The target is methylated-DNA--[protein]-cysteine S-methyltransferase from an Actinomycetota bacterium.

Target sequence: MNVWHGTAKSPAGLVYFVCDESDQQIISARFDPRDIEGPARKSSLIHDAFAQYNEGVLDAFDGLDVPDANSAFNAKVYAAMRQIPPGTVHTYGELAARSGYSRAARAVGTACGRNEIVIVIPCHRVVASNGVGGYGYGVDTKVKLLVHEGVQGY

Starting nanobody, numbered sequentially along its chain: QVQLVESGGGSVQAGGSLRLSCVASGDTSSIWNMGWFRQAPGKEREGVAALRVDSGSTYYADSVKGRFTVSLDNAKNTVYLQMNSLKPEDTALYYCAAQVKKGLLSLSSERYDYWGQGTQVTVSA

In silico complex, binder last:
């Protein structure tokens, strides 16, 4: 599979992303340069989408494809995450219910922690019942994204 | 297949306003994004504004931010471009375009599948 990589600013820091050659499927997005591959590009539709998101077009990534998940469970969880509107949060239990796995909130939390495509698969919009919850890149990073999206109180 | 017909062009003095309309017909349910483009004599066509049909989200070229507004009337399958505080530099043939393939909101003309014939806007000093 031919891929390329890029770097984009976000409200929570630099994002390092990998995209396929069609420019329609983002393979990964991370807040560190781990696992980048392919030639670098400085401009693309993906860079434009991040710029739009930064300027307040909070659904800028809705037309972007992501890879198929490696299990039916993860596929449903990540799809349900992408349906959470910006400015809205769901608890892990609410996401579990929306994914069709209402009794599996802990397993849903594990799937959130394995998300390899930050912001585009919006695990930052999933919170604990008693607070903001964890985030693989630190709670401060999660809060910056939530504040950008208009979510207050974390 | 989608057909697009623009209207509302004309001549106006600098500082004035115009409202362009673009009526879409045919397979309009397949439209993912709508865009407005313009081409001045001797220049390349440039994107002016884009709108995501399902959410109403909009994106604008820097040269028109704060002056132009794109909007959609789903009941009439019509996209509007409200142009305020017009400048002579806005003089161009304005095109409406539709993207029927799933994709990101874009001001790049190559992303759009269907185009109207254009409507002329002329802004005199």
């Amino acid at each position: 599979m031919n891929v390329w990589h890029g770097t984009a600013k976000s409200p929570a820091g630099l994002v390092y992303f990998v995209c396929d050659e069609s420019d329609q499927q983002i393979i990964s997005a991370r807040f560190d340069p781990r696992d980048i591959e392919g030639p670098a590009r400085k401009s693309s539709l993906i860079h434009d989408a991040f710029a739009q998101y930064n300027e307040g077009v909070l659904d800028a990534f809705d037309g972007l494809d992501v890879p198929d998940a490696n299990s039916a469970f993860n596929a449903k969880v990540y799809a349900a995450m992408r349906q959470i509107p910006p400015g809205t949060v769901h608890t892990y239990g609410e996401l579990a219910a929306r994914s069709g796995y209402s009794r599996a909130a802990r397993a849903v939390g594990t799937a959130c922690g394995r998300n390899e495509i930050v912001i585009v698969i919006p695990c930052h919009r999933v919170v604990a019942s008693n607070g903001v919850g964890g985030y693989g890149y630190g709670v401060d990073t999660k809060v910056k994204l939530l504040v950008h999206e208009g979510v207050q109180g974390y | 297949q989608v057909q697009l017909v623009e209207s509302g062009g004309g001549s106006v003095q600098a500082g004035g306003s115009l409202r362009l309309s673009c009526v879409a017909s045919g397979d309009t349910s397949s439209i993912w994004n709508m865009g407005w483009f313009r081409q001045a004599p001797g220049k390349e066509r440039e994107g002016v504004a884009a709108l995501r049909v399902d959410s109403g989200s909009t994106y604008y070229a820097d040269s028109v931010k704060g002056r132009f507004t794109v909007s959609l009337d789903n009941a009439k399958n019509t996209v509007y471009l409200q142009m305020n505080s017009l400048k002579p530099e806005d003089t161009a043939l304005y095109y409406c375009a539709a993207q029927v393939k799933k994709g990101l909101l874009s001001l790049s003309s190559e992303r759009y599948d269907y185009w109207g014939q254009g409507t002329q806007v002329t802004v005199s000093a």

All structures and binding outcomes here are predicted, not measured.

Trial 1 makes p.Trp32Tyr in the binder's CDR1, where tryptophan only grazes target Asp62 and Gly63. With this mutation in place, the nanobody is predicted to bind about as well as the starting design, which remains the reference, the best design so far. Tyr32 makes no steady contact, so the larger ring probably contributes little.

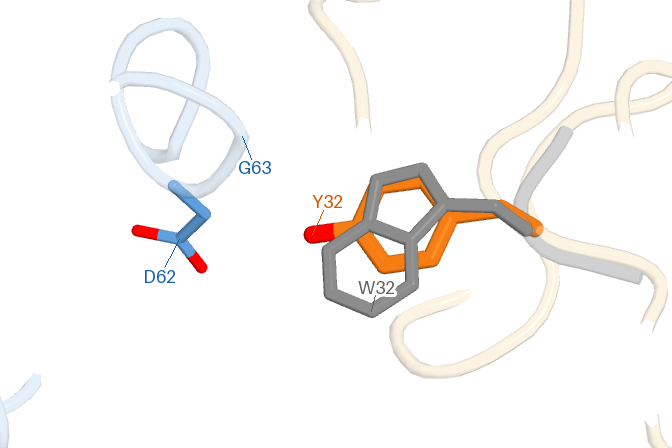
p.Trp32Tyr near target Asp62 and Gly63, with the old side chain gray, the new one orange and target residues blue. Throughout, dashed lines are the polar contacts of just the one model drawn; the text goes by what most predictions agree on, which may be fewer bonds.

Trial 2 combines p.Ser55Phe + p.Leu104Asp + p.Ser106Glu + p.Arg111Tyr. In CDR2, Ser55 hydrogen-bonds to target Asp59. In CDR3, Leu104 nestles among target Leu45, Ala49, Phe61, Gly63 and Leu64, while Arg111 rests on that same Leu45 and Ser106 brushes it. Predicted binding moves sharply downward, and the variant cannot be placed reliably. Burying a carboxylate in a hydrophobic patch is a likely cause, though no mutation is isolated.

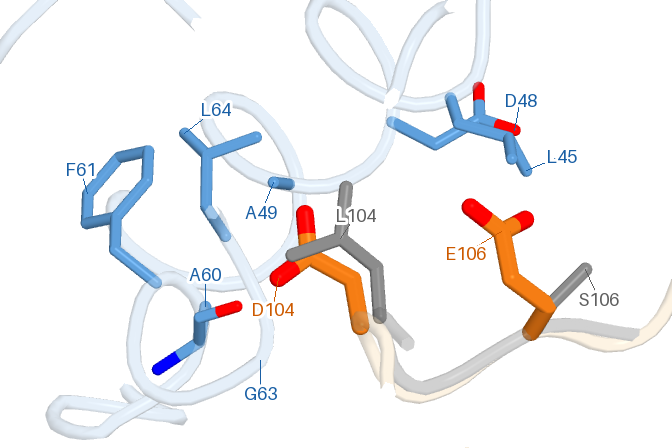
p.Leu104Asp + p.Ser106Glu overlaid on the reference pose, near target Leu45, Phe61 and Leu64.

Trial 3 makes p.Arg52Phe + p.Ser57Asp in CDR2. Both original residues engage target Asp59, Arg52 by a salt bridge and Ser57 by a hydrogen bond. The modelled grip loosens greatly, leaving no dependable binding geometry. Removing a positive charge while adding a negative one plausibly makes this loop repel the aspartate.

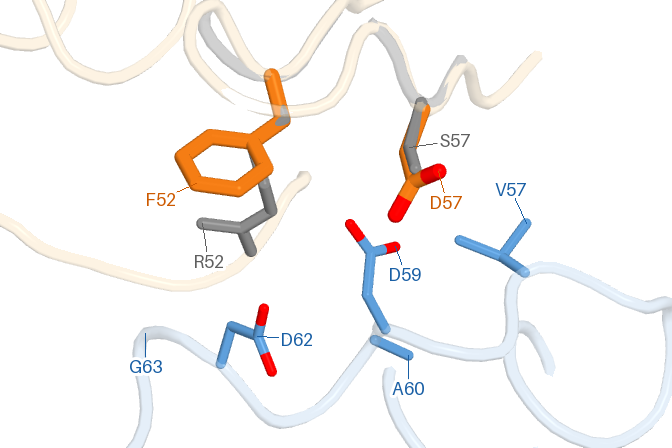
p.Arg52Phe + p.Ser57Asp overlaid on the reference pose, near target Asp59 and Asp62.

Trial 4 pairs p.Trp32Tyr + p.Arg111Gln, replacing the ring beside target Asp62 and Gly63 and the arginine lying against target Leu45. Predicted recognition is better, and this variant becomes the reference. Gln111 keeps the leucine contact, and Tyr32 still has no steady partner. Binder Arg52 now packs against target Asp62 and hydrogen-bonds to its backbone, while binder Leu104 leaves target Gly63. Since p.Trp32Tyr alone is neutral, the gain probably comes from Gln111, at least alongside Tyr32.

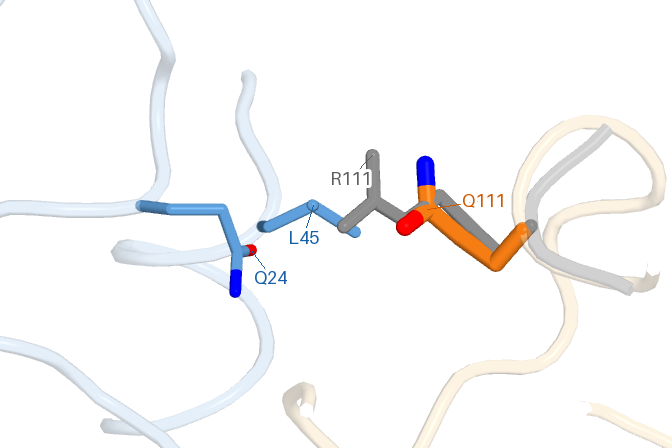
p.Arg111Gln near target Gln24 and Leu45.

Trial 5 introduces p.Gly103Arg in CDR3, where glycine skims target Gln24, Asp62 and Gly63. The computed complex stays about as strong as before, and the mutation is not kept. Arginine makes the same faint contacts, suggesting room for a side chain but little for it to hold.

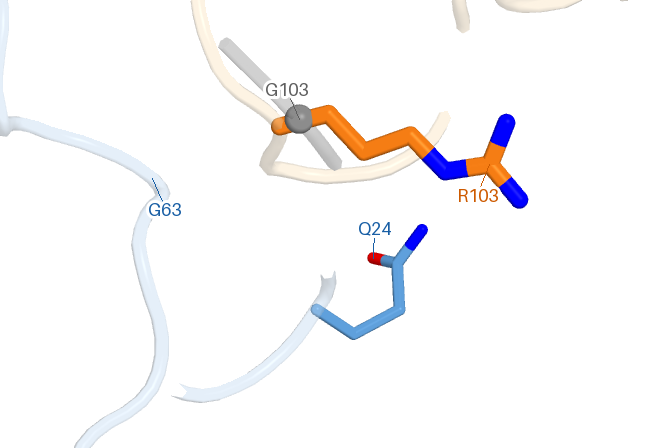
p.Gly103Arg near target Gln24 and Gly63.

Trial 6 makes p.Arg52Gly, at the arginine that pairs with target Asp59 and both packs against and hydrogen-bonds to target Asp62. The prediction suggests far poorer binding, with no convincing placement. Glycine has no side chain to replace those interactions and may also make CDR2 more flexible.

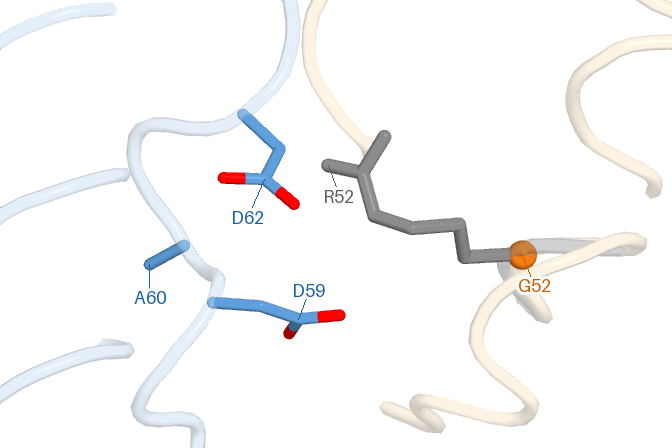
p.Arg52Gly overlaid on the reference pose, near target Asp59, Ala60 and Asp62.

Trial 7 combines p.Arg52Tyr + p.Gly103Arg, changing the same partner of target Asp59 and Asp62 along with the lightly engaged CDR3 glycine. With both in place, the nanobody is expected to bind far worse, and its position is uncertain. Because p.Gly103Arg alone is neutral, the loss points to position 52, where tyrosine apparently cannot make up for the salt bridge in this loop sequence.

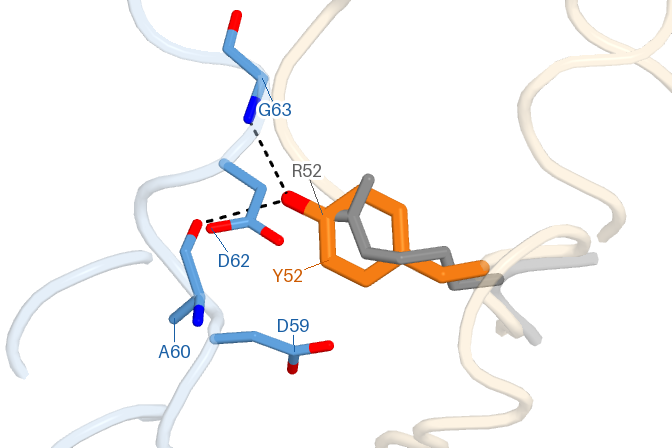
p.Arg52Tyr near target Asp59, Ala60, Asp62 and Gly63.

Trial 8 makes p.Lys102Gly in CDR3. The lysine lies against target Gly63 and forms a salt bridge with target Asp65. Relative to the reference, modelled binding moves downward. Gly102 holds nothing steadily, and binder Arg52 loses its hydrogen bond to target Asp62, although binder Leu104 regains target Gly63. The missing charge pair is the simplest explanation.

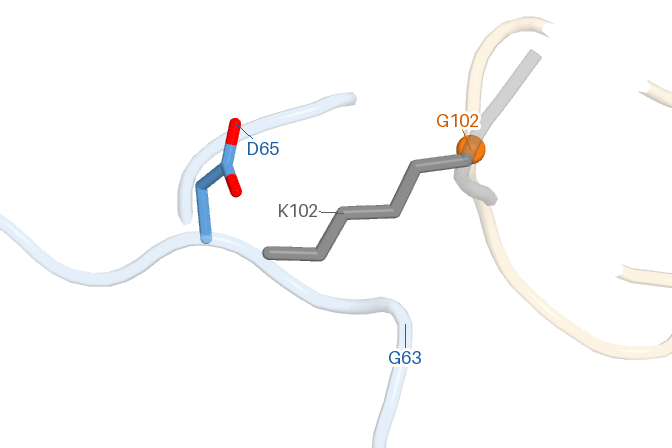
p.Lys102Gly near target Gly63 and Asp65.

Trial 9 combines p.Ser55Lys + p.Tyr59Gln + p.Lys102Asn + p.Leu105Asn. Binder Ser55 bonds to target Asp59, and Lys102 engages target Gly63 and Asp65. Binder Tyr59 and the Leu105 backbone both meet target Gln52. The predicted grip loosens drastically, and no trustworthy arrangement emerges. Several contact points change together, so the blame cannot be assigned to one.

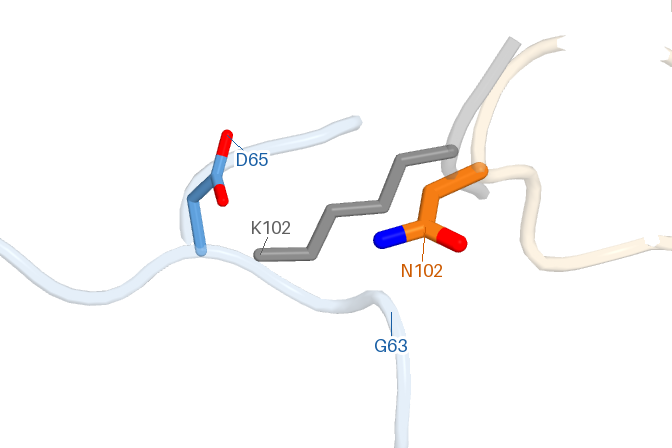
p.Lys102Asn overlaid on the reference pose, near target Gly63 and Asp65.

Trial 10 makes p.Arg52Tyr + p.Val53Ala + p.Asp54Ser + p.Gly103Arg. Binder Arg52 holds target Asp59 and Asp62, Val53 has no steady contact, Asp54 sits near the like charge of target Asp59, and Gly103 skims the surface. Predicted recognition is better, and all four mutations enter the reference.

Tyr52 lies across target Asp59, Ala60, Asp62 and Gly63, hydrogen-bonding to the backbones of Ala60 and Gly63. Binder Tyr32 gains a hydrogen bond to the target Asp62 backbone. Binder Lys102 bonds through its own backbone to target Gln24, though it also approaches the positive target Arg82, and Gln111 leaves target Leu45. Only p.Val53Ala + p.Asp54Ser separate this variant from trial 7, so one or both account for the reversal. Plausibly, arginine offsets the repulsion between binder Asp54 and target Asp59, and tyrosine becomes useful once the binder's acid is gone.

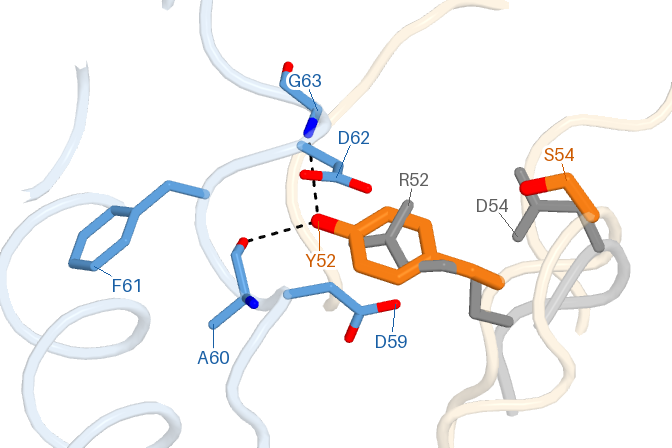
p.Arg52Tyr + p.Asp54Ser near target Asp59 through Gly63.

Trial 11 introduces p.Lys102His, at the lysine that now contacts target Gln24, Gly63 and Asp65 and lies near target Arg82. The modelled complex weakens. His102 settles against target Leu45 instead. Binder Tyr32 loses its contacts, Tyr52 trades packing on target Asp59 for a hydrogen bond to target Gln52, and Arg103 engages target Gly63. Histidine is shorter than lysine and mostly uncharged, so, as with glycine, the lost salt bridge probably matters.

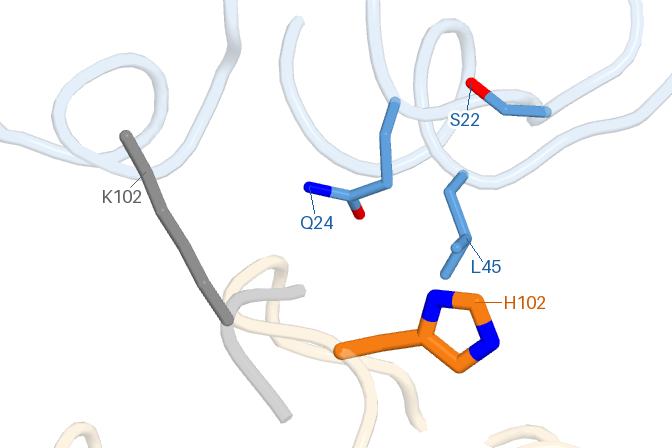
p.Lys102His near target Ser22, Gln24 and Leu45, with the old binder overlaid on the new pose.

Trial 12 combines p.Tyr32Trp + p.Tyr52Phe + p.Ser57Glu + p.Leu105Phe. The two tyrosines hydrogen-bond to the target backbone, Ser57 bonds to target Asp59, and Leu105 holds target Gln52. The calculation suggests much poorer binding and offers no reliable orientation. Losing both tyrosine hydroxyls and placing an acid beside the aspartate could each contribute.

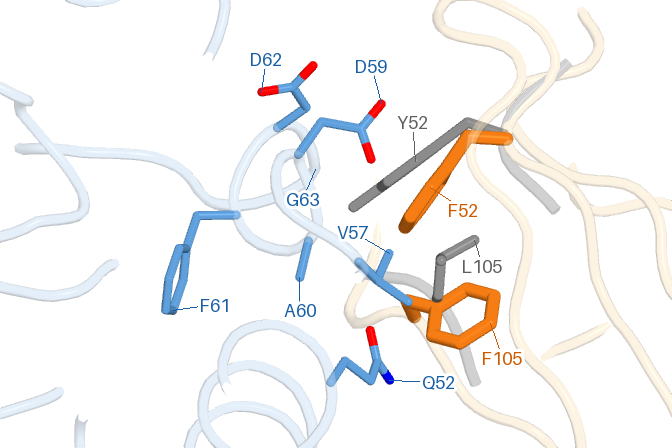
p.Tyr52Phe + p.Leu105Phe overlaid on the reference pose, near target Gln52, Ala60 and Gly63.

Trial 13 makes p.Leu104Ile, where leucine is surrounded by target Leu45, Ile46, Ala49, Phe61, Gly63 and Leu64. With isoleucine in place, the nanobody is predicted to bind far worse, and its contacts cannot be assigned. The two side chains match in size and are similarly hydrophobic, so shape is the likely issue: isoleucine branches closer to the backbone and may fit this hollow poorly.

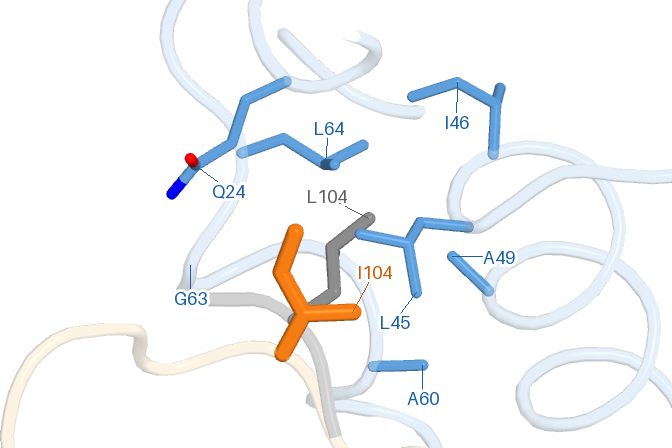
p.Leu104Ile near target Leu45, Ile46, Ala49 and Leu64.

Trial 14 combines p.Tyr32His + p.Thr58Ile + p.Arg103Val + p.Ser106Trp. Binder Tyr32 engages target Asp62 and Gly63. The others make glancing contacts, Thr58 with target Val57, Arg103 with target Gln24 and Gly63, and Ser106 with target Leu45. Computed binding moves steeply downward, without a well-defined complex. A lost tyrosine hydrogen bond or crowding by tryptophan might be responsible, but the contacts do not settle it.

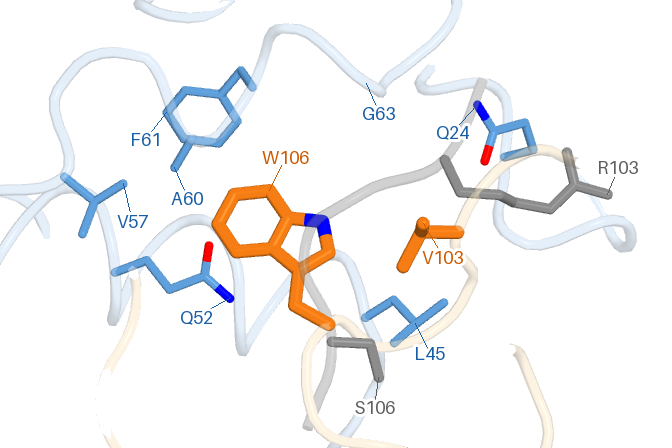
p.Arg103Val + p.Ser106Trp overlaid on the reference pose, near target Gln24, Leu45 and Gly63.

Trial 15 makes p.Tyr59Trp in CDR2, where tyrosine leans on target Gln52. The predicted grip tightens, and this variant becomes the reference. Trp59 covers target Gln52, Glu55 and Val57. Binder Gln111 returns to target Leu45, while Leu104 gives up target Ile46 and Ala49. The broader indole ring probably helps by covering the valine and the nonpolar stems of the two polar side chains.

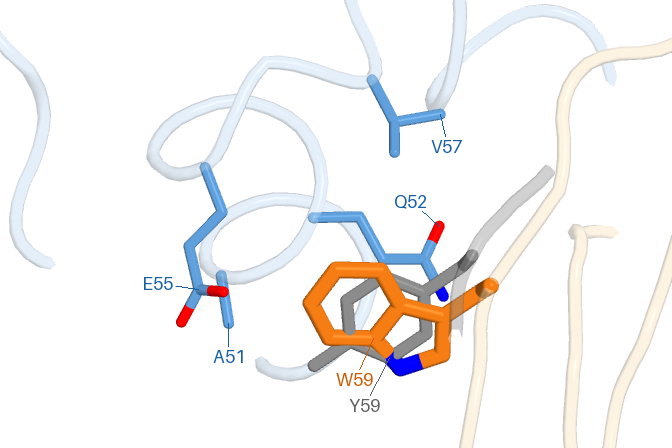
p.Tyr59Trp near target Ala51, Gln52, Glu55 and Val57.

Trial 16 combines p.Ser55Asn + p.Lys102Arg + p.Arg103Ser + p.Ser106Ile. Binder Ser55 bonds to target Asp59 and Lys102 engages target Gln24, Gly63 and Asp65, while Arg103 and Ser106 hardly reach the surface. Modelled recognition is far poorer, and the binder's placement is unresolved. Position 102 stays positive and position 55 polar, so geometry may be at fault, though the four effects cannot be separated.

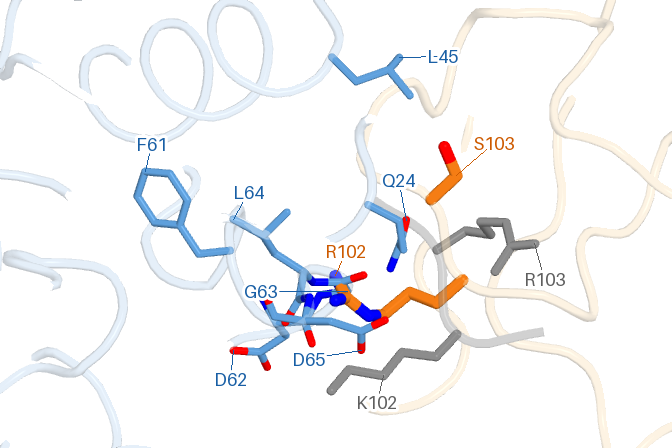
p.Lys102Arg + p.Arg103Ser overlaid on the reference pose, near target Gln24, Gly63 and Asp65.

Trial 17 pairs p.Tyr32Ala + p.Leu104Thr. Tyr32 contacts target Asp62 and Gly63, and Leu104 sits against target Leu45, Phe61, Gly63 and Leu64. The predicted complex weakens severely and has no dependable structure. Threonine branches like isoleucine and is also smaller and polar, which could be enough, but removing the tyrosine ring may add to the loss.

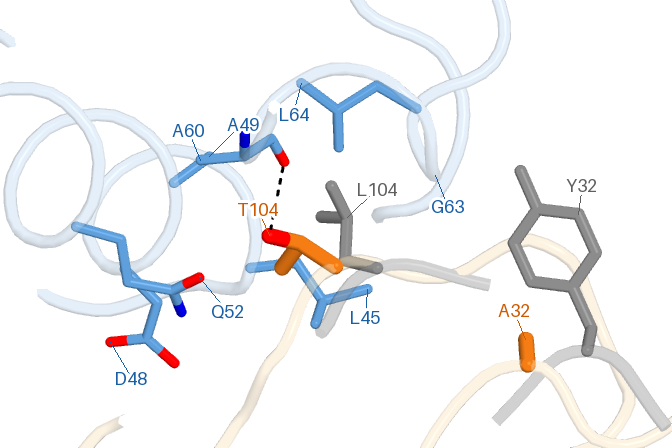
p.Tyr32Ala + p.Leu104Thr with target Leu45, Ala49, Gly63 and Leu64.

Trial 18 makes p.Ser57Pro, at a serine that hydrogen-bonds to target Asp59. The prediction suggests far poorer binding, with no clear position for the nanobody. Proline has neither a hydroxyl nor a backbone NH to donate, and its ring may also distort CDR2.

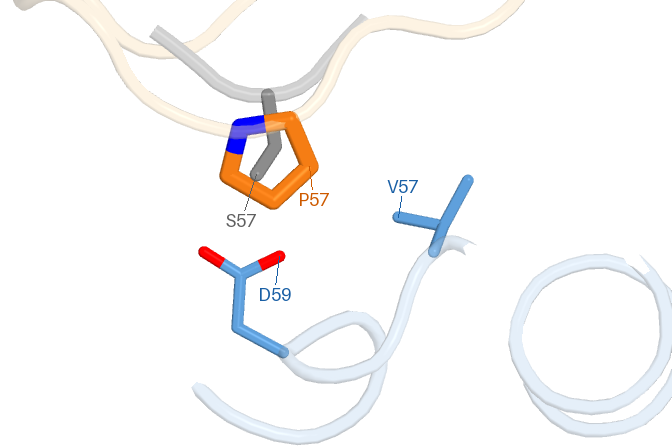
p.Ser57Pro overlaid on the reference pose, near target Val57 and Asp59.

The best design is therefore that of trial 15, predicted to bind far better than the start and modelled with a confident interface. It carries p.Trp32Tyr + p.Arg52Tyr + p.Val53Ala + p.Asp54Ser + p.Tyr59Trp + p.Gly103Arg + p.Arg111Gln.

Final sequence: QVQLVESGGGSVQAGGSLRLSCVASGDTSSIYNMGWFRQAPGKEREGVAALYASSGSTWYADSVKGRFTVSLDNAKNTVYLQMNSLKPEDTALYYCAAQVKKRLLSLSSEQYDYWGQGTQVTVSA

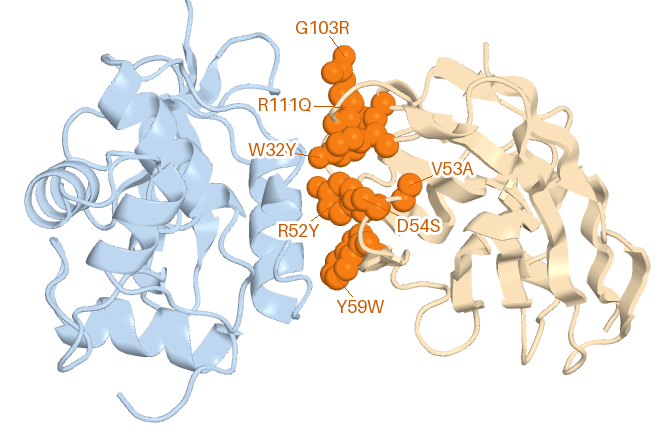
The final complex, with the target pale blue, the binder pale orange and side chains that differ from the start as orange spheres.

Against this target, the predictions favor a binder that fills the hydrophobic patch at target Leu45, Phe61 and Leu64 with leucine at position 104, and pairs target Asp65 with lysine at 102. They favor tyrosines at binder positions 32 and 52 to hydrogen-bond to the target backbone between Ala60 and Gly63, with Tyr52 helping only where Ala53 and Ser54 accompany it. Binder Ser55 and Ser57 supply small hydrogen-bond donors for target Asp59. A broad aromatic ring at binder position 59 suits target Gln52, Glu55 and Val57, and neutral Gln111 appears to suit target Leu45. Binder Leu105 holds target Gln52, and framework Lys65 pairs with target Glu55.

The predictions argue against acidic side chains near target Asp59, polar or beta-branched residues at binder position 104, glycine at 52, proline at 57, and any change at 102 that gives up the salt bridge.